Antibody Fv design against a Bacteroidota acyl carrier protein

Acyl carrier protein target: MEKQELIAKINEVLAEEFEVEIEDITPEANIKSTLMLDSLSLVDMVALIESEFGVKIKGTEVSSILTFEALYDFIYERLA

Starting Fv, heavy (HC) and light (LC) chains each numbered sequentially: VH: EVQLQQSGAELARPGASVKLSCKASGYTFTSDSMQWVKQRPGQGLEWIGAINPRNGKTRYIQNFKGKATLTADKSSSTAYMQLSSLASEDSAVYYCARSPLNSPTIEFKYWGQGTSVTVSS VL: DIVMTQSPASLSMAIGEKVTIRCITSTDVGDYLNWYQQKPGEPPKLLISEGNALAPGVPSRFSSSGYGTDFVFTIENMLSEDVADYYCLQLFGYPFTFGGGTKLEIK

A model of the two together, with the target as the first chain:
């Protein structure tokens, strides 16, 4: 899967789950503030990524995934 | 220069509503979320909620659900907070503050000057 | 909601003394904690952003340490201009929550 196809799928999945528009999800945007995550919905996002893409995000890794660009790179590197 | 200019002091009767404004200048209004904070006289800071002005999405702390309503007008670069069913405990200074959406960090660096609301008994 | 327990509620210090203020969170917030200063009649001012990072233009006598649930804010060599209220704020998750505040006075 090409990276741009992966990015589009990630954005589609996140926009649907967290009730935002796809155009609100930009590479530079802060994940937490864009999706307005509480502590439960952060756990839900991690579970959703594992369910949809087969990529596990460990608690120690979450702190370095602050923008959507970082999330895209994290997932892509583990699928390549 | 980044500025958040808040509307003037409000004097209201119990049961009324007021609509406070926070006009942004010096940055792209839709690039940041707008936060609202309450401070009663001699008391601490209390986070009310936030709005993403691009899409109107909001989040509130439970105490303010049904009390506060946040809106944003992109054409005037102005965020609003309406307080309904005013009571004496709503007498406070209300601040707006911005937090960048396009940043790995969240912080409230730029604040409005505050709007005083006084609910007369 | 994440409960923020800030102590002490008030503190009187002499000029030149070390000020220590503590913030304890009810759940692990990583390093997503800010410290704000507020002087009478003014909005809060950011002093310490996440990662215990000193905000631009803030004097180096201000510092912070901690991770997870236990955070410490420090003023080395208190000055009269440091008389203010101080607040911690967690930005780990919505709703964001402030500590109860610490009123700092000159002894």
């Amino acid at each position: 899967m090409e990276k741009q196809e992966l990015i589009a799928k990630i954005n589609e999945v996140l926009a649907e789950e967290f009730e935002v528009e796809i155009e609100d999800i930009t590479p530079e945007a802060n994940i937490k503030s864009t999706l307005m995550l509480d502590s439960l919905s952060l756990v839900d996002m991690v579970a959703l990524i594992e369910s949809e893409f087969g990529v596990k995000i460990k608690g120690t890794e979450v702190s370095s995934i602050l923008t959507f660009e970082a999330l895209y790179d994290f997932i892509y590197e583990r699928l390549a | 220069e980044v500025q958040l200019q808040q509307s003037g002091a409000e004097l209201a009767r119990p049961g009324a509503s007021v609509k406070l404004s926070c006009k942004a200048s010096g940055y792209t209004f839709t690039s940041d979320s707008m936060q609202w904070v309450k401070q009663r006289p001699g008391q601490g800071l209390e986070w009310i909620g936030a709005i993403n002005p691009r899409n109107g999405k909001t989040r509130y702390i439970q105490n303010f659900k049904g009390k506060a309503t946040l809106t944003a007008d992109k054409s005037s670069s102005t965020a609003y907070m309406q307080l309904s069913s005013l009571a004496s405990e709503d007498s406070a200074v209300y601040y707006c503050a911005r937090s960048p959406l396009n940043s790995p960090t969240i912080e409230f660096k730029y604040w409005g000057q505050g709007t005083s609301v006084t609910v007369s008994s | 909601d994440i409960v923020m327990t800030q102590s002490p509620a008030s503190l009187s210090m002499a000029i030149g003394e070390k000020v220590t203020i503590r913030c304890i969170t009810s759940t692990d917030v990583g390093d997503y904690l800010n410290w704000y200063q507020q002087k009478p009649g003014e909005p809060p001012k950011l002093l310490i952003s996440e990662g215990n990072a000193l905000a631009p233009g803030v004097p180096s006598r201000f510092s912070s340490s901690g991770y997870g649930t236990d955070f410490v804010f420090t003023i080395e060599n208190m000055l009269s201009e440091d008389v203010a209220d101080y607040y911690c704020l967690q930005l780990f998750g919505y709703p964001f929550t402030f500590g109860g505040g610490t009123k700092l006075e000159i002894k």

However plausible, all structures and binding effects here are computed, not measured.

1. The first candidate is HC N102I + HC P104T + LC F92M. In CDR-H3, Asn102 touches target Glu28, and Pro104 meets target Asn30, Leu66 and Thr67; in CDR-L3, Phe92 meets target Lys32, Ser39 and Leu42. The set is predicted to diminish binding sharply. No reliable complex emerges, so contacts cannot explain why.

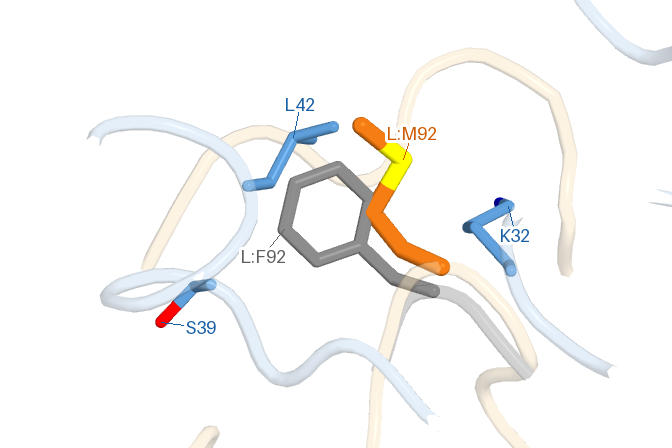
LC F92M near Lys32, Ser39 and Leu42, with the old side chain gray, the new orange and target residues blue. Dashes in these pictures mark polar contacts in a single prediction; some don't hold up in repeat predictions, and the text doesn't count them.

2. HC N52T + HC L101I + HC I106S alters Asn52 in CDR-H2, which grazes target Met36, and two CDR-H3 residues: Leu101, against target Asn30 and Ser33, and Ile106, against those and Lys32. Predicted binding is greatly diminished. The placement is uncertain, though serine may leave Ile106's space unfilled.

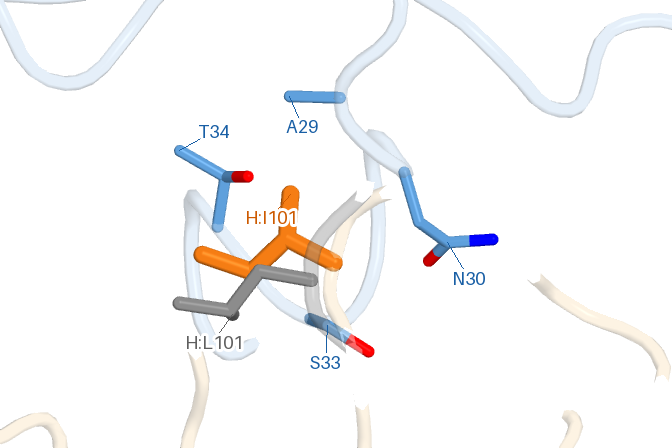
HC L101I near target Asn30 and Ser33.

3. HC N102L + LC Y32S + LC Y94L replaces Asn102, beside target Glu28, and two tyrosines. CDR-L1's Tyr32 contacts target Ser63 and Leu66, while CDR-L3's Tyr94 covers target Lys32, Ser33, Met36 and Leu37. This is predicted to diminish binding greatly. Leu102 adds target Ala29, but Ser32 only brushes target Lys32, and Leu94 trades Lys32 and Ser33 for Asp38. The smaller LC side chains may cover too little.

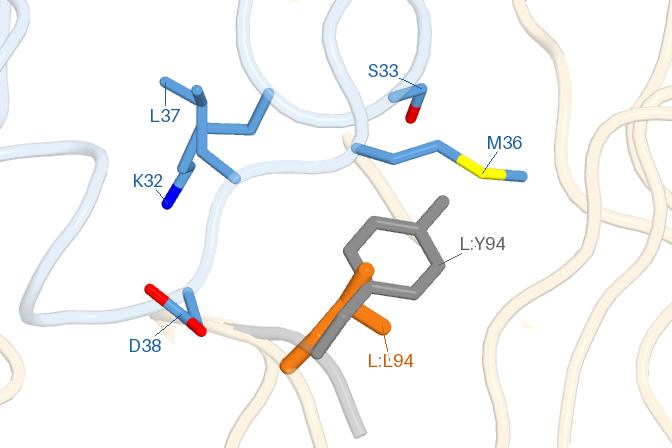
LC Y94L near target Met36, Leu37 and Asp38.

4. HC N102R + LC Y32Q + LC F92Q changes the residues facing target Glu28, Ser63/Leu66 and Lys32/Ser39/Leu42, respectively. A large boost in binding is predicted, and this becomes the working design. Arg102 lies along Glu28, LC Gln32 hydrogen-bonds to target Lys32, and Gln92 makes only slight contact. HC Ser103 gains a backbone hydrogen bond with Glu28. Polar partners plausibly suit these charged target residues, but no replacement is isolated.

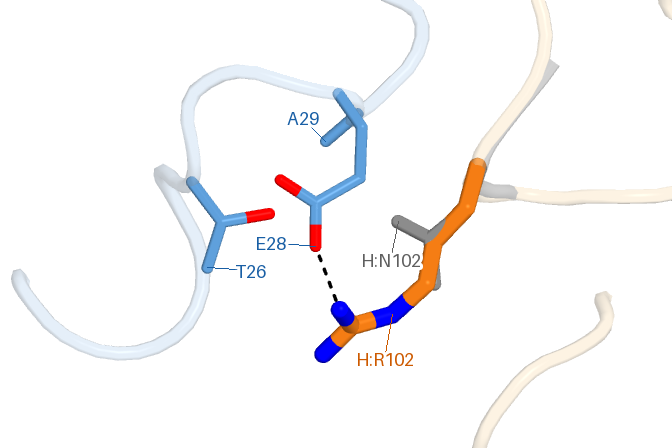
HC N102R near target Thr26, Glu28 and Ala29.

5. HC R102N + HC S103Y + HC P104N rewrites the CDR-H3 stretch that lies over target Glu28, Asn30, Leu66 and Thr67. Binding is predicted to diminish steeply. The model finds no dependable arrangement; losing proline might loosen a loop that binds through its backbone.

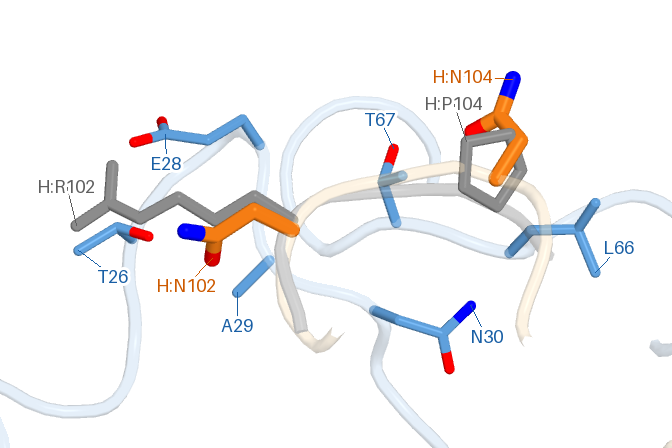
HC R102N + HC P104N near target Glu28, Asn30 and Leu66.

6. Next comes HC K57P + HC P100M + LC Y94H. Lys57 in CDR-H2 touches target Val20 and Met36, Pro100 in CDR-H3 skims target Ser33, and Tyr94 spans Ser33, Met36 and Leu37. The candidate is predicted to diminish binding substantially. Its docking is unresolved, and adding or removing proline could reshape either HC loop.

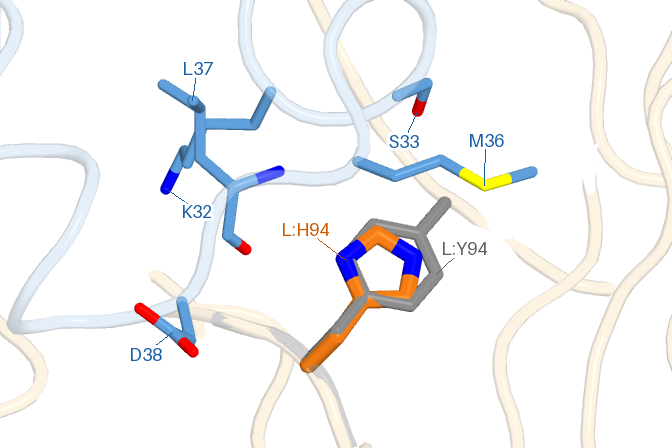
LC Y94H near target Ser33, Met36 and Leu37.

7. In HC R102S + HC I106N + LC Y94K, the outgoing residues contact target Glu28, Asn30/Lys32 and Ser33/Met36/Leu37, respectively. The prediction is strongly diminished binding. Without a trustworthy structure, one can only suspect that nonpolar surface is missed at HC 106 and LC 94.

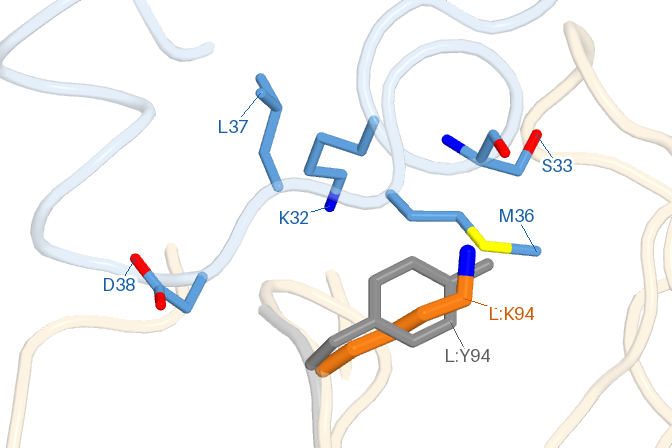
LC Y94K overlaid on the earlier pose, near target Met36 and Leu37.

8. HC R54K + HC N55K + HC L101H involves CDR-H2's Arg54, salt-bridged to target Glu23 and Asp24, and Asn55, hydrogen-bonded to Asp24, plus Leu101 at target Asn30 and Ser33. Together they are predicted to diminish binding markedly. Lys54 keeps the Asp24 bridge but loses Glu23, Lys55 turns to target Glu21, and His101 preserves leucine's contacts. Extra positive charge alone seems insufficient for this acidic patch.

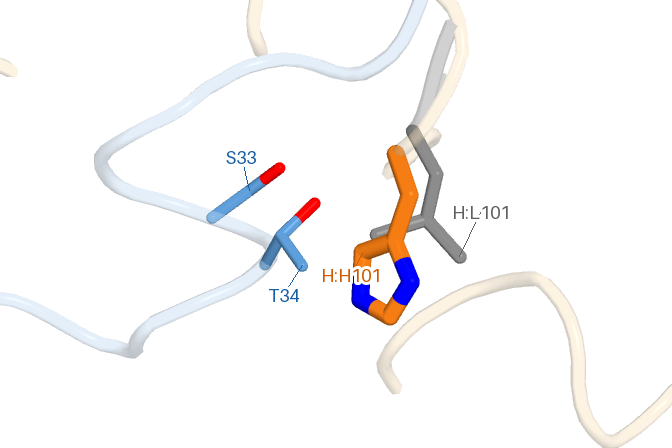
HC L101H near target Ser33 and Thr34.

9. HC N52G + HC N55K + HC S103D replaces a faint contact with target Met36, the Asn55 bond to target Asp24, and Ser103, whose backbone bonds to target Glu28 and Asn30. Modelled binding is heavily diminished. Gly52 remains peripheral, Lys55 moves to target Glu19, Val20 and Glu21, and Asp103 loses the backbone bonds, possibly repelled by Glu28.

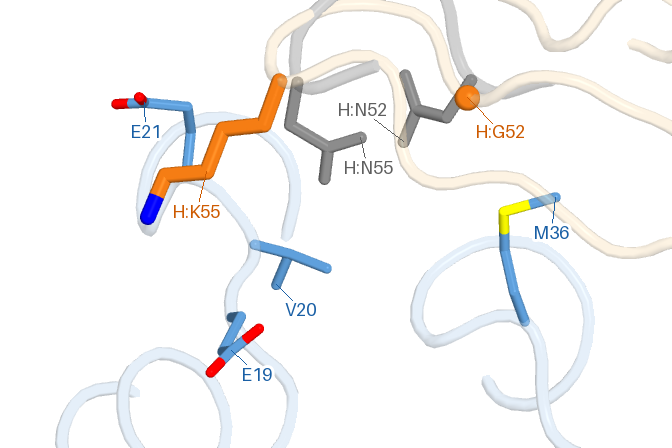
HC N55K + HC N52G near target Glu19, Glu21 and Met36, with the old binder overlaid on the new pose.

10. HC S31N + HC R102L + LC Y94L pairs a CDR-H1 site lacking steady contact with Arg102, at target Glu28, and Tyr94, whose backbone bonds to target Leu37. These replacements are predicted to diminish binding considerably. Asn31 stays unengaged, and Leu102 touches Glu28 and Ala29 without a complementary charge. Leu94 loses the backbone bond, and the HC Arg54 bridge to target Asp24 and LC Gln32 bond to target Lys32 also go, likely adding to the cost.

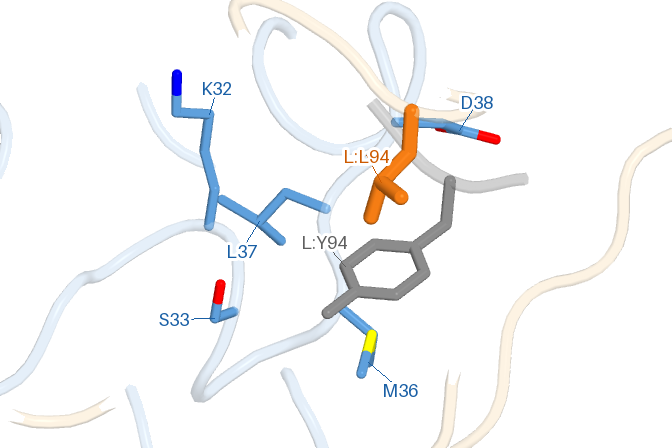
LC Y94L near target Ser33, Leu37 and Asp38.

11. HC R59K + HC P104Q + LC Y94W includes CDR-H2's Arg59, which bonds to the target's Met36 backbone and Asp38 carboxylate. Pro104 meets target Asn30, Leu66 and Thr67, and Tyr94 meets Ser33, Met36 and Leu37. Predicted binding diminishes sharply. Trp94 adds a bond to the target's Lys32 backbone, but Gln104 loses Thr67 and Lys59 holds only Asp38. Arginine's broader head may be better at bridging neighboring residues.

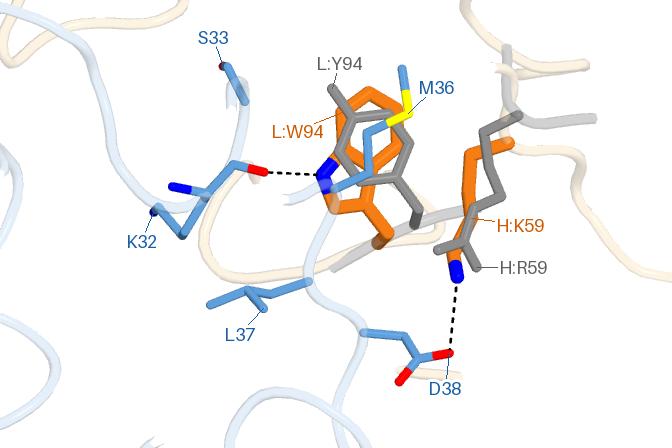
LC Y94W + HC R59K near target Met36, Leu37 and Asp38.

12. HC N52R + HC L101F + LC Y94W enlarges residues near target Met36, Asn30/Ser33 and Ser33/Met36/Leu37, respectively. This is expected to diminish binding greatly. Crowding is conceivable, but the complex is too uncertain to show it.

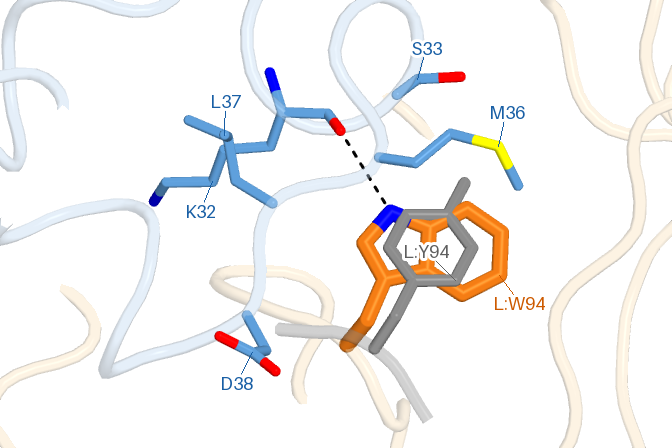
LC Y94W near target Ser33, Met36 and Leu37.

13. HC N52I + HC S103T + LC G93I changes Asn52, grazing target Met36, Ser103, bonded to target Glu28 and Asn30, and CDR-L3's Gly93, just reaching target Leu37. The combination is predicted to boost binding and becomes the working design. Ile52 rests against target Thr34 and Met36, Ile93 meets Leu37, Asp38 and Leu42, and Thr103 keeps the Glu28 bond. LC Gln92 now bonds to target Lys32. The isoleucines probably fill underused nonpolar space, though the credit cannot be divided.

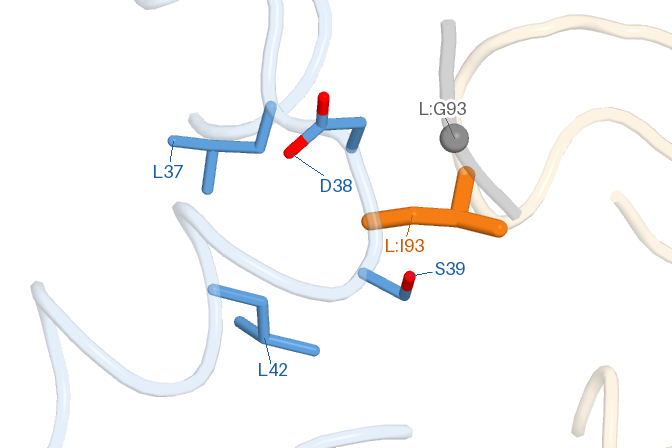
LC G93I near target Leu37, Asp38 and Leu42.

14. HC L101F + LC D28Y + LC L91N affects Leu101, backbone-bonded to target Asn30, CDR-L1's Asp28, skirting target Ser63, and CDR-L3's Leu91, backbone-bonded to target Lys32. Greatly diminished binding is predicted. The binder shifts, Phe101 retains only target Ser33, neither new LC residue engages, and HC Arg59 loses target Asp38. The lost backbone bonds may have held the loops in register.

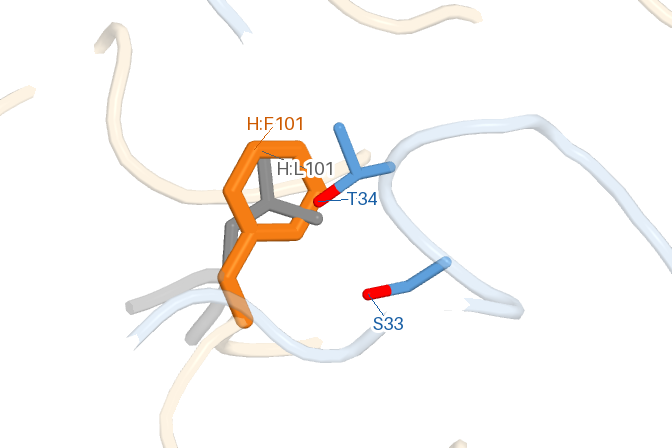
HC L101F near target Ser33 and Thr34.

15. HC I52N + HC T103F + HC I106T replaces contacts with target Thr34/Met36, the Glu28 backbone and Asn30/Lys32, respectively. The candidate is predicted to diminish binding severely. In an altered orientation, Phe103 reaches target Lys32, Leu37, Leu42 and Leu66, but Asn52 only skims Met36, Thr106 disengages, and HC Pro104 loses its Asn30 bond. The new hydrophobic contact apparently fails to compensate.

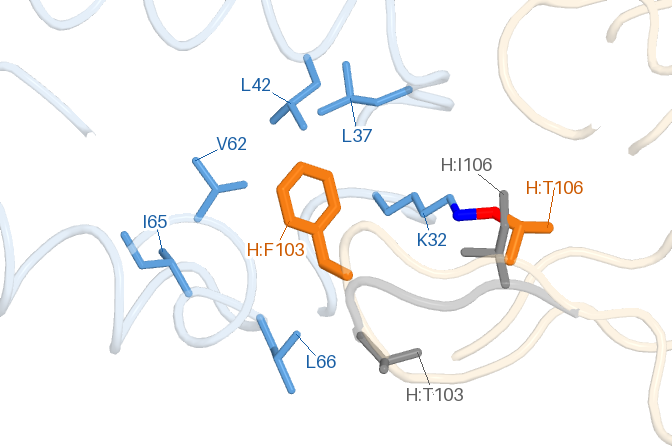
HC T103F + HC I106T near target Lys32, Leu42 and Leu66, with the old binder overlaid on the new pose.

16. HC R54M + HC P104M + LC L91F replaces Arg54, paired with target Asp24, and Pro104 and Leu91, whose backbones bond to target Asn30 and Lys32. Binding is again predicted to diminish strongly. The binder moves, with Met104 against target Ile31, Lys32, Leu42 and Leu66, and Phe91 bonded to target Ser39. The salt bridges to Asp24 and Asp38 disappear, probably outweighing these additions.

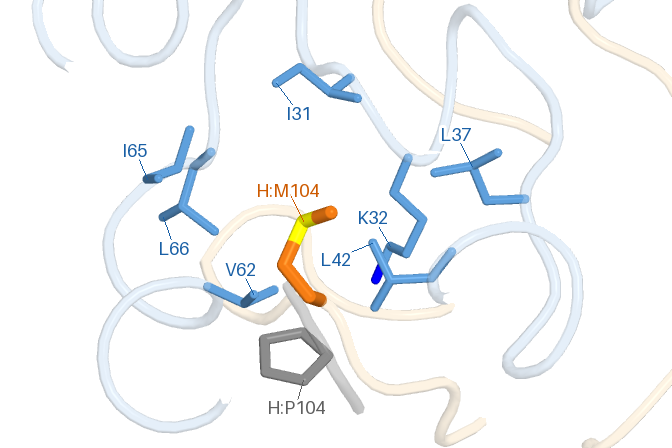
HC P104M near target Ile31, Leu42 and Leu66, with the old binder overlaid on the new pose.

17. HC R54K + HC R59W + HC L101N alters the arginines bridging target Asp24 and Asp38, and Leu101 at target Asn30 and Ser33. The set is predicted to diminish binding, though less steeply. Lys54 pairs with Glu23 and Asp24, while Trp59 hydrogen-bonds to Asp38 without a charge. Asn101 loses the Asn30 bond and HC Arg102 its salt bridge to target Glu28, so weaker anchoring is a likely cause.

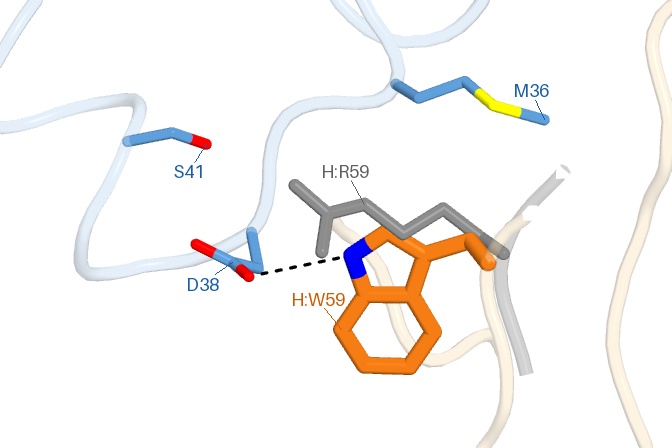
HC R59W near target Met36, Asp38 and Ser41.

The best design is candidate 13, carrying HC N52I + HC N102R + HC S103T + LC Y32Q + LC F92Q + LC G93I. Its interface is confidently modelled, and it is predicted to bind far better than the start.

Final sequence: VH: EVQLQQSGAELARPGASVKLSCKASGYTFTSDSMQWVKQRPGQGLEWIGAIIPRNGKTRYIQNFKGKATLTADKSSSTAYMQLSSLASEDSAVYYCARSPLRTPTIEFKYWGQGTSVTVSS VL: DIVMTQSPASLSMAIGEKVTIRCITSTDVGDQLNWYQQKPGEPPKLLISEGNALAPGVPSRFSSSGYGTDFVFTIENMLSEDVADYYCLQLQIYPFTFGGGTKLEIK

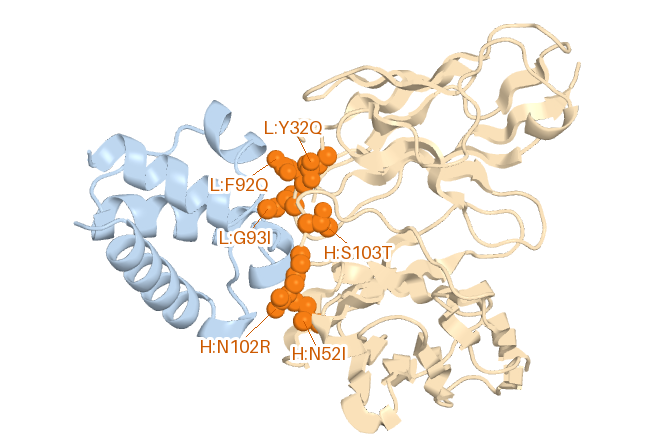
The final complex, with the target pale blue, the binder pale orange and changed side chains as orange spheres.

For this target, the predictions favor arginines at HC 54, 102 and 59, facing target Asp24, Glu28 and Asp38, with HC Asn55 also bonding to Asp24. They favor glutamines at LC 32 and 92 around target Lys32. For the largely nonpolar Thr34, Met36, Leu37 and Leu42 surface, they favor isoleucines at HC 52 and LC 93, beside LC Tyr94. In CDR-H3, Leu101, a small residue such as Thr103, and Pro104 supply backbone bonds to target Glu28 and Asn30, while Ile106 covers Asn30 and Lys32.

Every candidate replacing HC Leu101, Pro104, Ile106 or LC Tyr94 fares worse, although always alongside other replacements. The predictions also argue against bulky or acidic residues at HC 103, and against trading salt bridges or backbone bonds for hydrophobic contacts that reposition the binder.